# Minibinder variants against chitooligosaccharide deacetylase

The target is chitooligosaccharide deacetylase from Hyphomicrobiales.

Target sequence, possibly a single domain: MGQWKRRLKRIAIGGGLEAAWLANAAGLMKEARGRVVIFTLHHVRPHIAQPFEPNQHLEITPEFLDAALRRLKQSGYRFVPLDAVPSLLADPQDDRLFAAFTLDDGYRNNLVHALPVFERHGAPFTVFITQGFAEGSHSIWWETLALLLGRENSIEFNFGRGRERLALDTPVRKWDAFDRLAEFIHRQDESRAISEVDALARRHGIEPVDITRELVMEPQELRELTASPLASLGAHTISHRALARLPHAEARIEMEISADYLESITGTRPRTIAFPYGTPEAATGREADLAAKLGFAIAVTTQPGFPTASLPTYMPRISLNGFYQKPRHVSALASGIPLKLLGK

Starting binder: MSEKERQALIKELKRRFELYYEKAKEALKYMRENGPTEESEDVLEGHFQNMMFYYFLAKELVSPEEAKKLKDKVDEFKVLFDKSLEEINQ

Predicted structure:
Amino acid sequence: MGQWKRRLKRIAIGGGLEAAWLANAAGLMKEARGRVVIFTLHHVRPHIAQPFEPNQHLEITPEFLDAALRRLKQSGYRFVPLDAVPSLLADPQDDRLFAAFTLDDGYRNNLVHALPVFERHGAPFTVFITQGFAEGSHSIWWETLALLLGRENSIEFNFGRGRERLALDTPVRKWDAFDRLAEFIHRQDESRAISEVDALARRHGIEPVDITRELVMEPQELRELTASPLASLGAHTISHRALARLPHAEARIEMEISADYLESITGTRPRTIAFPYGTPEAATGREADLAAKLGFAIAVTTQPGFPTASLPTYMPRISLNGFYQKPRHVSALASGIPLKLLGK
Amino acid sequence: MSEKERQALIKELKRRFELYYEKAKEALKYMRENGPTEESEDVLEGHFQNMMFYYFLAKELVSPEEAKKLKDKVDEFKVLFDKSLEEINQ
């Protein structure tokens, strides 16, 4: 699938969001709305345009976050901490609307740019921390690839059939290389595949963990963040690997030790976890059961939807995607109408 | 809304879907024959987004059989788009 198939899908979703917004504004399909919505964010920072932006979907501006919170408040949403969600779901007589905010991967811009916006609105939020990112010991492969493929005009890489030279002299070719390398990571032993991508980056003068240390909060900054009563931490494993692809014992270690790590930093053991990648292929019922057995009150995926009381350790979320930074699209997403359109 | 008003709305939504389906195909043909530019890509994107907008609205109001006909046209456009990209990249 090339960059153009991805672009076509993005444009089609945009049309669907406009249709959903109009339907919501007209008072149609009210039954699609969930009482509780959990939002997913990643980067919150001013946008700096670059020739190659493979991770643009993971980034929203502080101005858009501010507008989104204002729009949700105007729509009657009450902002609650993630930890409150199971109790709210357990009370079927409460017909009020609630929104919780979550941010994945522990980016420093969550402290620098997101926290001030959440504070202006009195909005609680949870940041899910990958231990290996916070320690500066693990690379963030999609960030490494963004820099590498954006900067270079060619690379050599062995996808399993010998070294292959990829030209990167056009945006289309940069996107094709990104997609092929991402596929390589998802189809191979993830640690080994990432190590091979890191070696590629080093051959081009890029140290991957330097990117991590630049982008992600260190332990002192995690303490600074949690000094705000609005901010909470949740676990995001040690290594950010697809847990479902790991042996059961290794998946347990990834979840348990990362929670121990956060407790050692802040003095509070997290009651929440986000599964890396959060797709059905990356996190299954096995991971949901593990999270429950390990004492997590909440585990979240990236599957679009509204949480229910029946599956507290496999809760869906709604992404605030960087390609759709209009407040009316936040209203559309919260309405549940896009989900109904797709579920037909 | 009366049944007469509902049928008038359905007719208008289907008309607008067809309009933008044809405009998107014309924009794609132009881009295939003349090569992509920022302007030709913007035109194609606008028409395709409008096509999808009217598709999503109409499909919720029409019968399952009619919704399938709309979806078949969407899928047909996607196939045409893929073929056109292969030709452009040759």
């Amino acid at each position: 699938m090339g960059q153009w198939k991805r672009r076509l899908k993005r444009i089609a979703i945009g049309g669907g969001l406009e249709a959903a917004w109009l339907a919501n504004a007209a008072g149609l399909m009210k039954e699609a709305r969930g009482r509780v919505v959990i939002f997913t964010l990643h980067h919150v920072r001013p946008h700096i345009a670059q020739p190659f932006e493979p991770n643009q979907h993971l980034e929203i501006t502080p101005e858009f976050l501010d507008a989104a919170l204002r729009r949700l408040k105007q729509s009657g949403y009450r902002f609650v901490p993630l930890d409150a969600v199971p109790s709210l779901l357990a009370d079927p007589q409460d017909d009020r609307l609630f929104a919780a905010f979550t941010l994945d991967d522990g980016y420093r811009n969550n402290l620098v740019h997101a926290l001030p916006v959440f504070e202006r609105h009195g909005a609680p939020f949870t940041v899910f921390i990958t231990q290996g990112f916070a320690e500066g010991s693990h690379s963030i492969w999609w960030e490494t690839l963004a820099l590498l493929l954006g900067r270079e005009n060619s690379i050599e890489f062995n996808f399993g059939r010998g070294r292959e030279r990829l030209a990167l002299d056009t945006p289309v070719r940069k996107w094709d290389a990104f997609d092929r390398l991402a596929e390589f990571i998802h189809r191979q032993d993830e640690s080994r595949a990432i190590s091979e991508v890191d070696a590629l980056a080093r051959r081009h003068g890029i140290e991957p963990v330097d990117i991590t240390r630049e982008l992600v909060m260190e332990p002192q900054e995690l303490r600074e963040l949690t000094a705000s009563p609005l901010a909470s931490l949740g676990a995001h494993t040690i290594s950010h690997r697809a847990l479902a692809r790991l042996p059961h014992a290794e998946a347990r270690i990834e979840m348990e030790i990362s929670a121990d790590y956060l407790e050692s930093i802040t003095g509070t053991r997290p009651r929440t976890i986000a599964f890396p990648y959060g797709t059905p292929e990356a996190a299954t019922g096995r991971e949901a059961d593990l999270a429950a057995k390990l004492g997590f009150a909440i585990a979240v995926t990236t599957q679009p939807g509204f949480p229910t009381a029946s599956l507290p350790t496999y809760m869906p979320r709604i992404s605030l995607n960087g390609f759709y930074q209009k407040p009316r699209h936040v209203s559309a997403l919260a309405s549940g109408i896009p989900l109904k359109l797709l579920g037909k | 809304m009366s049944e007469k008003e509902r049928q008038a709305l359905i007719k208008e939504l289907k008309r607008r879907f067809e309009l933008y389906y044809e405009k998107a195909k014309e924009a794609l043909k132009y881009m295939r024959e003349n090569g992509p530019t920022e302007e030709s890509e913007d035109v194609l994107e606008g028409h395709f987004q409008n096509m999808m907008f009217y598709y999503f609205l109409a499909k919720e109001l029409v019968s399952p059989e009619e919704a399938k006909k709309l979806k078949d046209k969407v899928d047909e456009f996607k196939v045409l788009f893929d073929k056109s990209l292969e030709e452009i990249n040759q």

Every structure and binding outcome here is computed rather than measured.

1. Q: Binder L57, on helix 2, rests against target A19, while binder L80, on helix 3, has no lasting target contact. What do L57I and L80S do together? A: The pair is predicted to impair binding severely, so the start remains the parent sequence. No reliable bound arrangement emerges, and the effects of the two replacements cannot be separated.

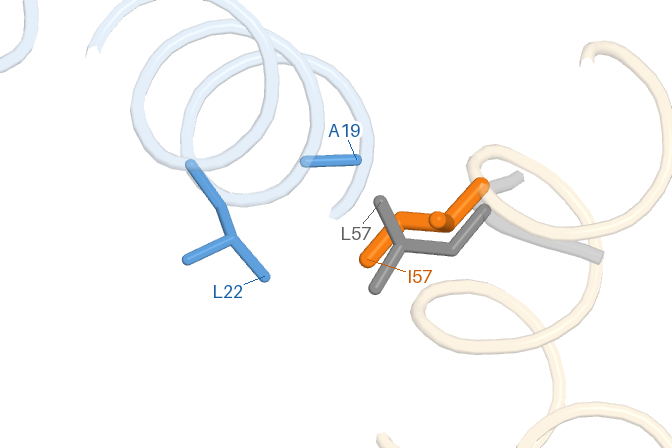
L57I beside target A19 and L22, with the old side chain in gray, the new one in orange and target residues in blue. Here and below, any dashes link polar atoms that lie close in one sampled model; the text goes by what most predictions agree on, which may be fewer bonds.

2. Q: What if L57T alone changes the leucine that touches target A19? A: This design is predicted to diminish binding sharply and is set aside. Its placement on the target is uncertain, but threonine is shorter and more polar than leucine and probably covers the alanine's methyl group poorly.

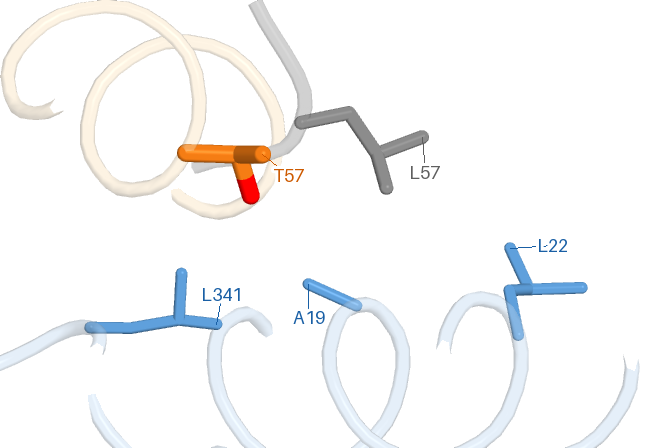
L57T with target A19, L22 and L341.

3. Q: Binder E41, on helix 2, lies against target W4 and forms a salt bridge with R7. Binder F81, on helix 3, touches target W4 and L8. How do E41M and F81D fare together? A: They are predicted to impair binding, and neither is kept. There is no dependable model of the complex. Losing a charge pair could contribute, as could putting a carboxylate beside hydrophobic side chains.

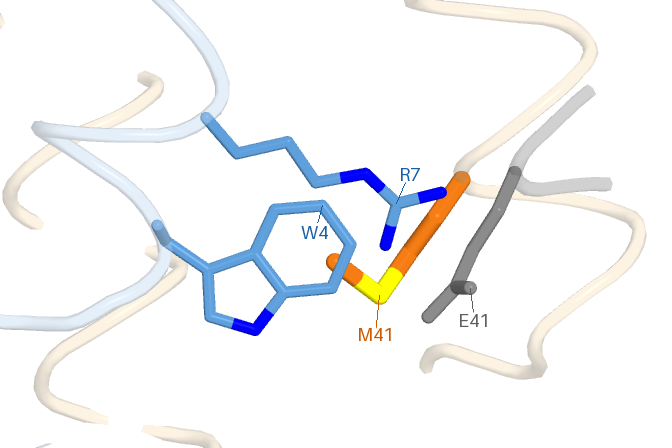
E41M laid onto the parent's pose, near target W4 and R7.

4. Q: Binder F56, on helix 2, covers target G16 and L341. What follows from F56L? A: The replacement is predicted to diminish binding greatly, so F56 stays. The new contacts are unclear. Glycine leaves the target's backbone exposed, and a broad, flat ring may cover that surface better than leucine can.

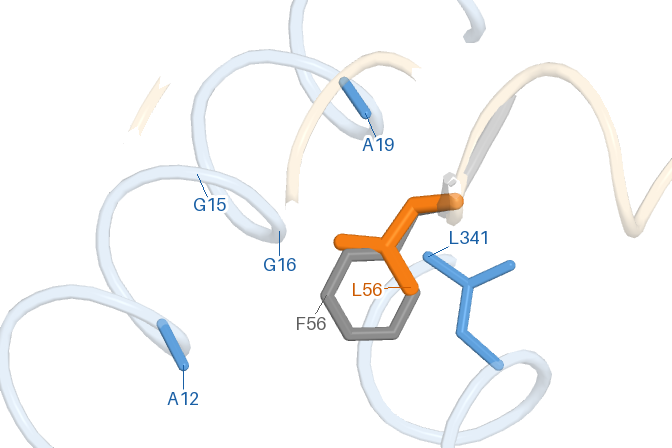
F56L overlaid on the parent's pose, with target A12, G15, G16, A19 and L341.

5. Q: E41L puts a hydrophobic side chain where the binder's glutamate meets target W4 and R7. How does that trade work out? A: It is predicted to impair binding strongly and is dropped. No trustworthy pose results. Leucine might suit a neighboring tryptophan, but it cannot pair with arginine's positive charge, which is the likely cost.

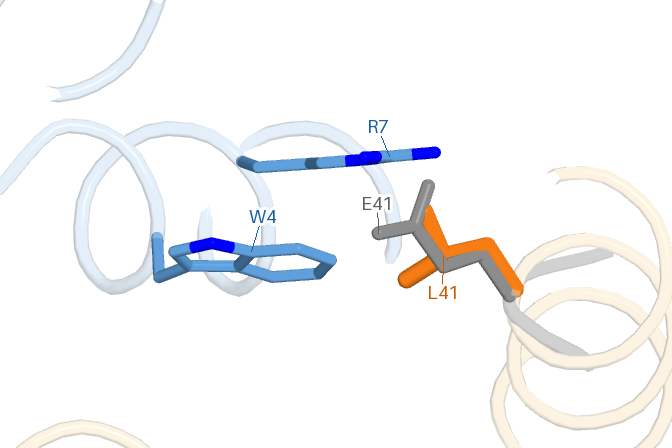
E41L placed on the parent's pose, beside target W4 and R7.

6. Q: Binder L44, on helix 2, makes no consistent contact with the target. What does L44F do? A: It is predicted to boost binding and enters the parent sequence. F44 reaches target L8, and the binder shifts its position. The larger ring may bury more hydrophobic surface, though the shift itself could also matter.

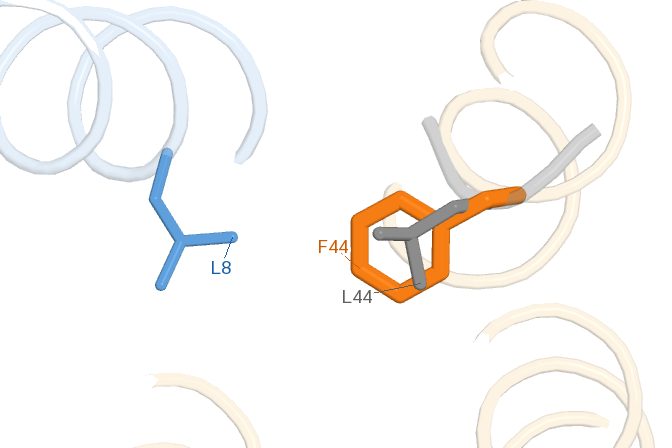
L44F with target L8.

7. Q: With F44 in place, binder E41 still touches target W4 and pairs with R7. What is the effect of E41M by itself? A: This design is predicted to diminish binding steeply, and E41 is retained. The binder cannot be placed with confidence. Flexible methionine and branched leucine both fare badly here, which suggests that the negative charge matters.

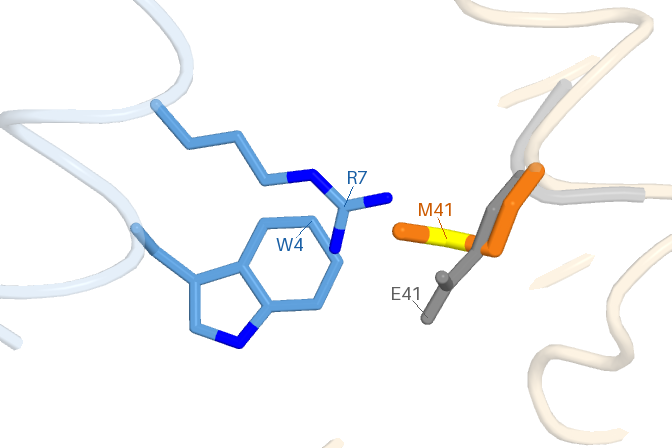
E41M superimposed on the parent's pose, with target W4 and R7.

8. Q: Binder F53, on helix 2, spreads over target G15, E18, A19 and L22. What happens with F53N? A: Asparagine is predicted to impair binding severely, leaving the parent sequence unchanged. No clear binding mode appears. Its polar amide offers neither a ring nor a methyl group, so it may match this mostly nonpolar patch poorly.

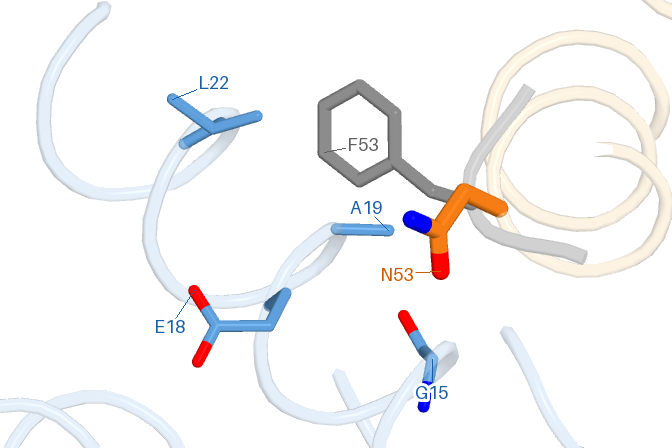
F53N among target G15, E18, A19 and L22.

9. Q: Binder F44 leans on target L8. What comes of exchanging it for a small polar residue in F44S? A: Predicted binding is about unchanged, and the parent sequence keeps F44. S44 has no stable target contact, but the binder moves: its E38 and D42 now meet target W4, and its E39 forms a salt bridge with target R7. These contacts may offset the loss of the ring.

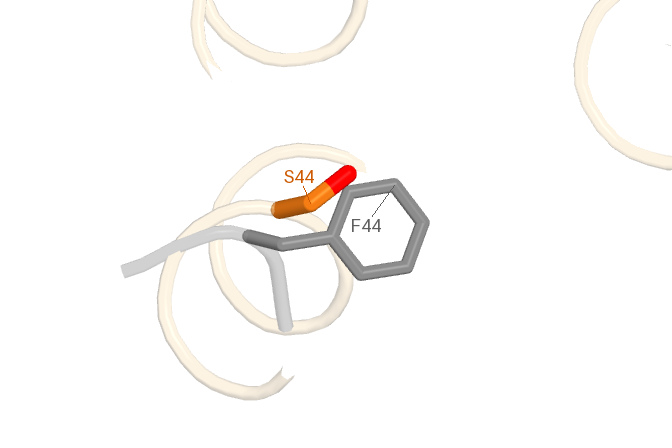
F44S with the old binder laid onto the new pose and no target residue near enough to draw.

10. Q: Binder E45, on helix 2, forms a salt bridge with target R7 and touches I11, while binder F53 covers target G15, E18, A19 and L22. What do E45Y and F53D do together? A: They are predicted to diminish binding greatly and are not carried forward. The bound geometry is unresolved. Aspartate might be repelled by target E18 or be costly to bury, but this design isolates neither replacement.

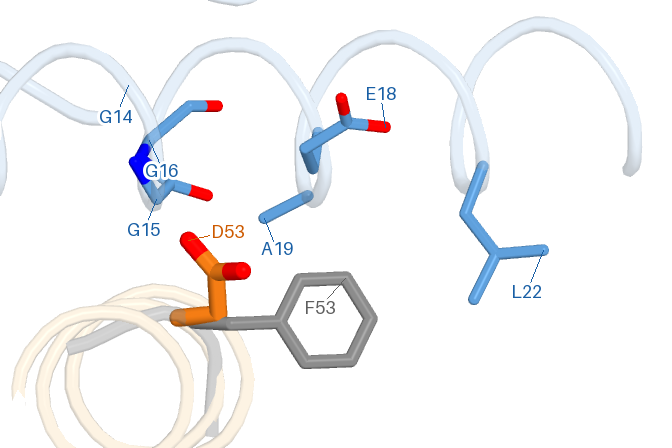
F53D laid onto the parent's pose, with target G14, G15, G16, E18, A19 and L22.

11. Q: Back at binder L57, which sits against target A19, how does L57Q fare? A: Glutamine is predicted to impair binding heavily, so leucine stays. No convincing complex is modelled. Taken with threonine, and less cleanly with the paired isoleucine replacement, the result suggests a need for both leucine's hydrophobicity and its shape.

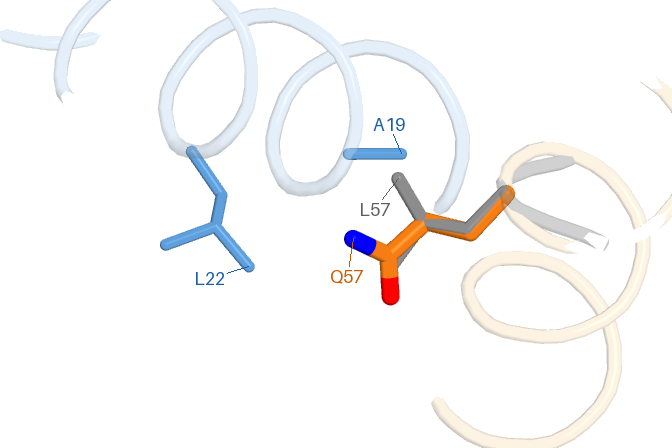
L57Q next to target A19 and L22.

12. Q: Binder E45 pairs with target R7 and touches I11, and binder F53 lies across target G15, E18, A19 and L22. What about E45F with F53L? A: This design is predicted to improve binding and becomes the parent sequence. F45 contacts target W4, R7, L8 and I11, while L53 keeps the partners F53 had. Binder M31 and P36 also reach target W4, and binder D42 forms a salt bridge with target R7. Wider nonpolar contact and a substitute charge pair may explain the gain, though neither replacement can be credited alone.

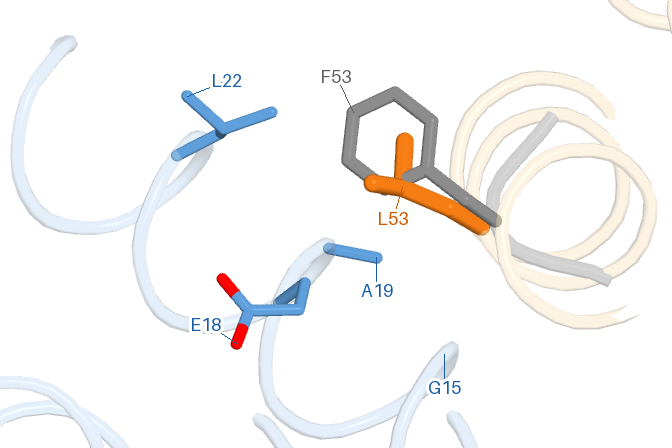
F53L with target G15, E18, A19 and L22.

13. Q: Binder F48, on helix 2, nestles among target L8, I11 and A12. What does F48M do? A: It is predicted to diminish binding sharply, and F48 remains. Where this variant would sit is uncertain. Methionine is also hydrophobic, so the site probably favors the ring's bulk and rigidity.

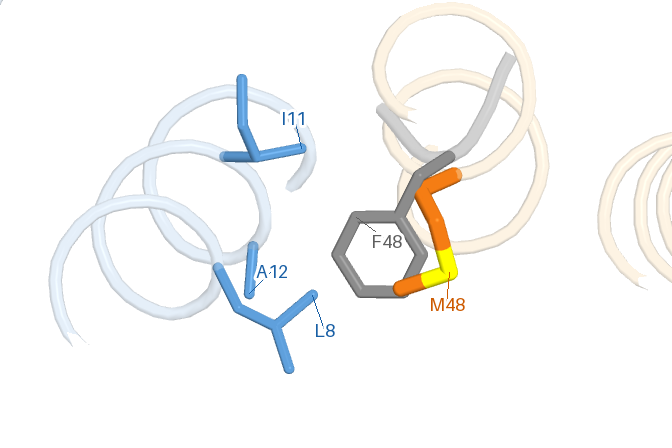
F48M beside target L8, I11 and A12.

14. Q: Binder L53 touches target G15, E18, A19 and L22. What is the result of L53T? A: It is predicted to boost binding and joins the parent sequence. T53 hydrogen-bonds to the backbone of target G15 and still touches G15, E18 and A19, while binder L57 picks up target L22. Threonine's hydroxyl finds a partner and its methyl group can preserve nonpolar contact, a combination that may set it apart from asparagine and aspartate.

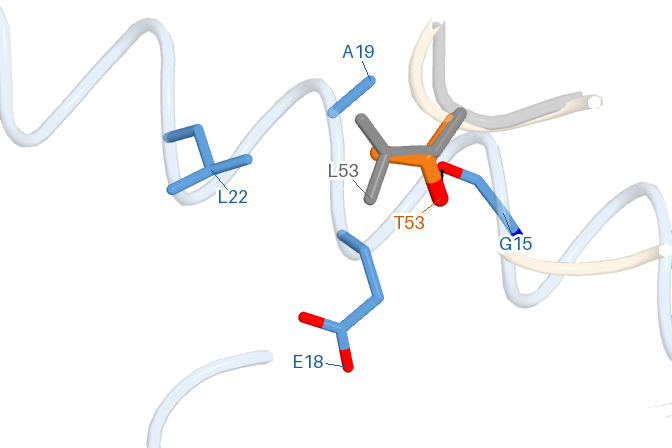
L53T among target G15, E18, A19 and L22.

Design 14 ranks best overall. It differs from the start by L44F, E45F and F53T, which together are predicted to improve binding greatly, and its interface is modelled with confidence.

Final sequence: MSEKERQALIKELKRRFELYYEKAKEALKYMRENGPTEESEDVFFGHFQNMMTYYFLAKELVSPEEAKKLKDKVDEFKVLFDKSLEEINQ

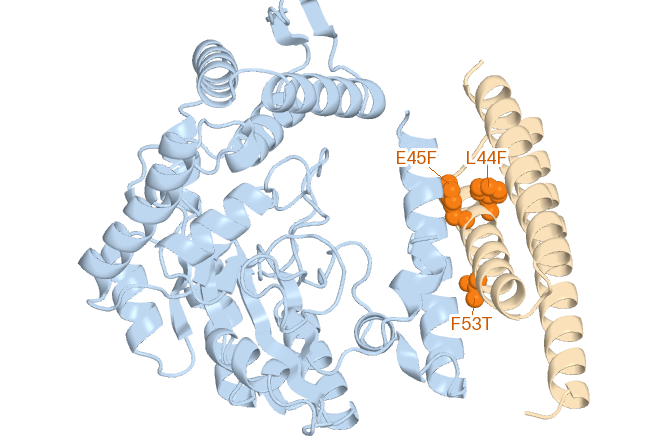
The whole final complex, with the target in pale blue, the binder in pale orange and side chains that differ from the start as orange spheres.

What does this target want from a binder? The predictions favor a largely hydrophobic face on binder helix 2, laid along the target's helical stretch from W4 to A23. They favor aromatic rings at binder position 48, against target L8, I11 and A12, and at position 56, over target G15, G16, L341 and L342. Leucine is preferred at binder position 57, beside target A19, L22 and A23. Binder position 53 accommodates phenylalanine or leucine, but the best design has threonine there, bonded to the target's backbone.

Around target W4 and R7, the predictions favor nonpolar cover combined with negative charge. Binder E41 and D42 pair with the arginine, while binder M31, P36, F45, F81 and L85 gather around the tryptophan. Support for binder F45 comes only from a paired replacement, and binder position 44 is permissive, with serine doing about as well as phenylalanine.

The binder changes to avoid, on these predictions, are trading E41 for a hydrophobic residue, removing the ring of F48 or F56, making L57 polar, and placing asparagine, or possibly aspartate, at position 53.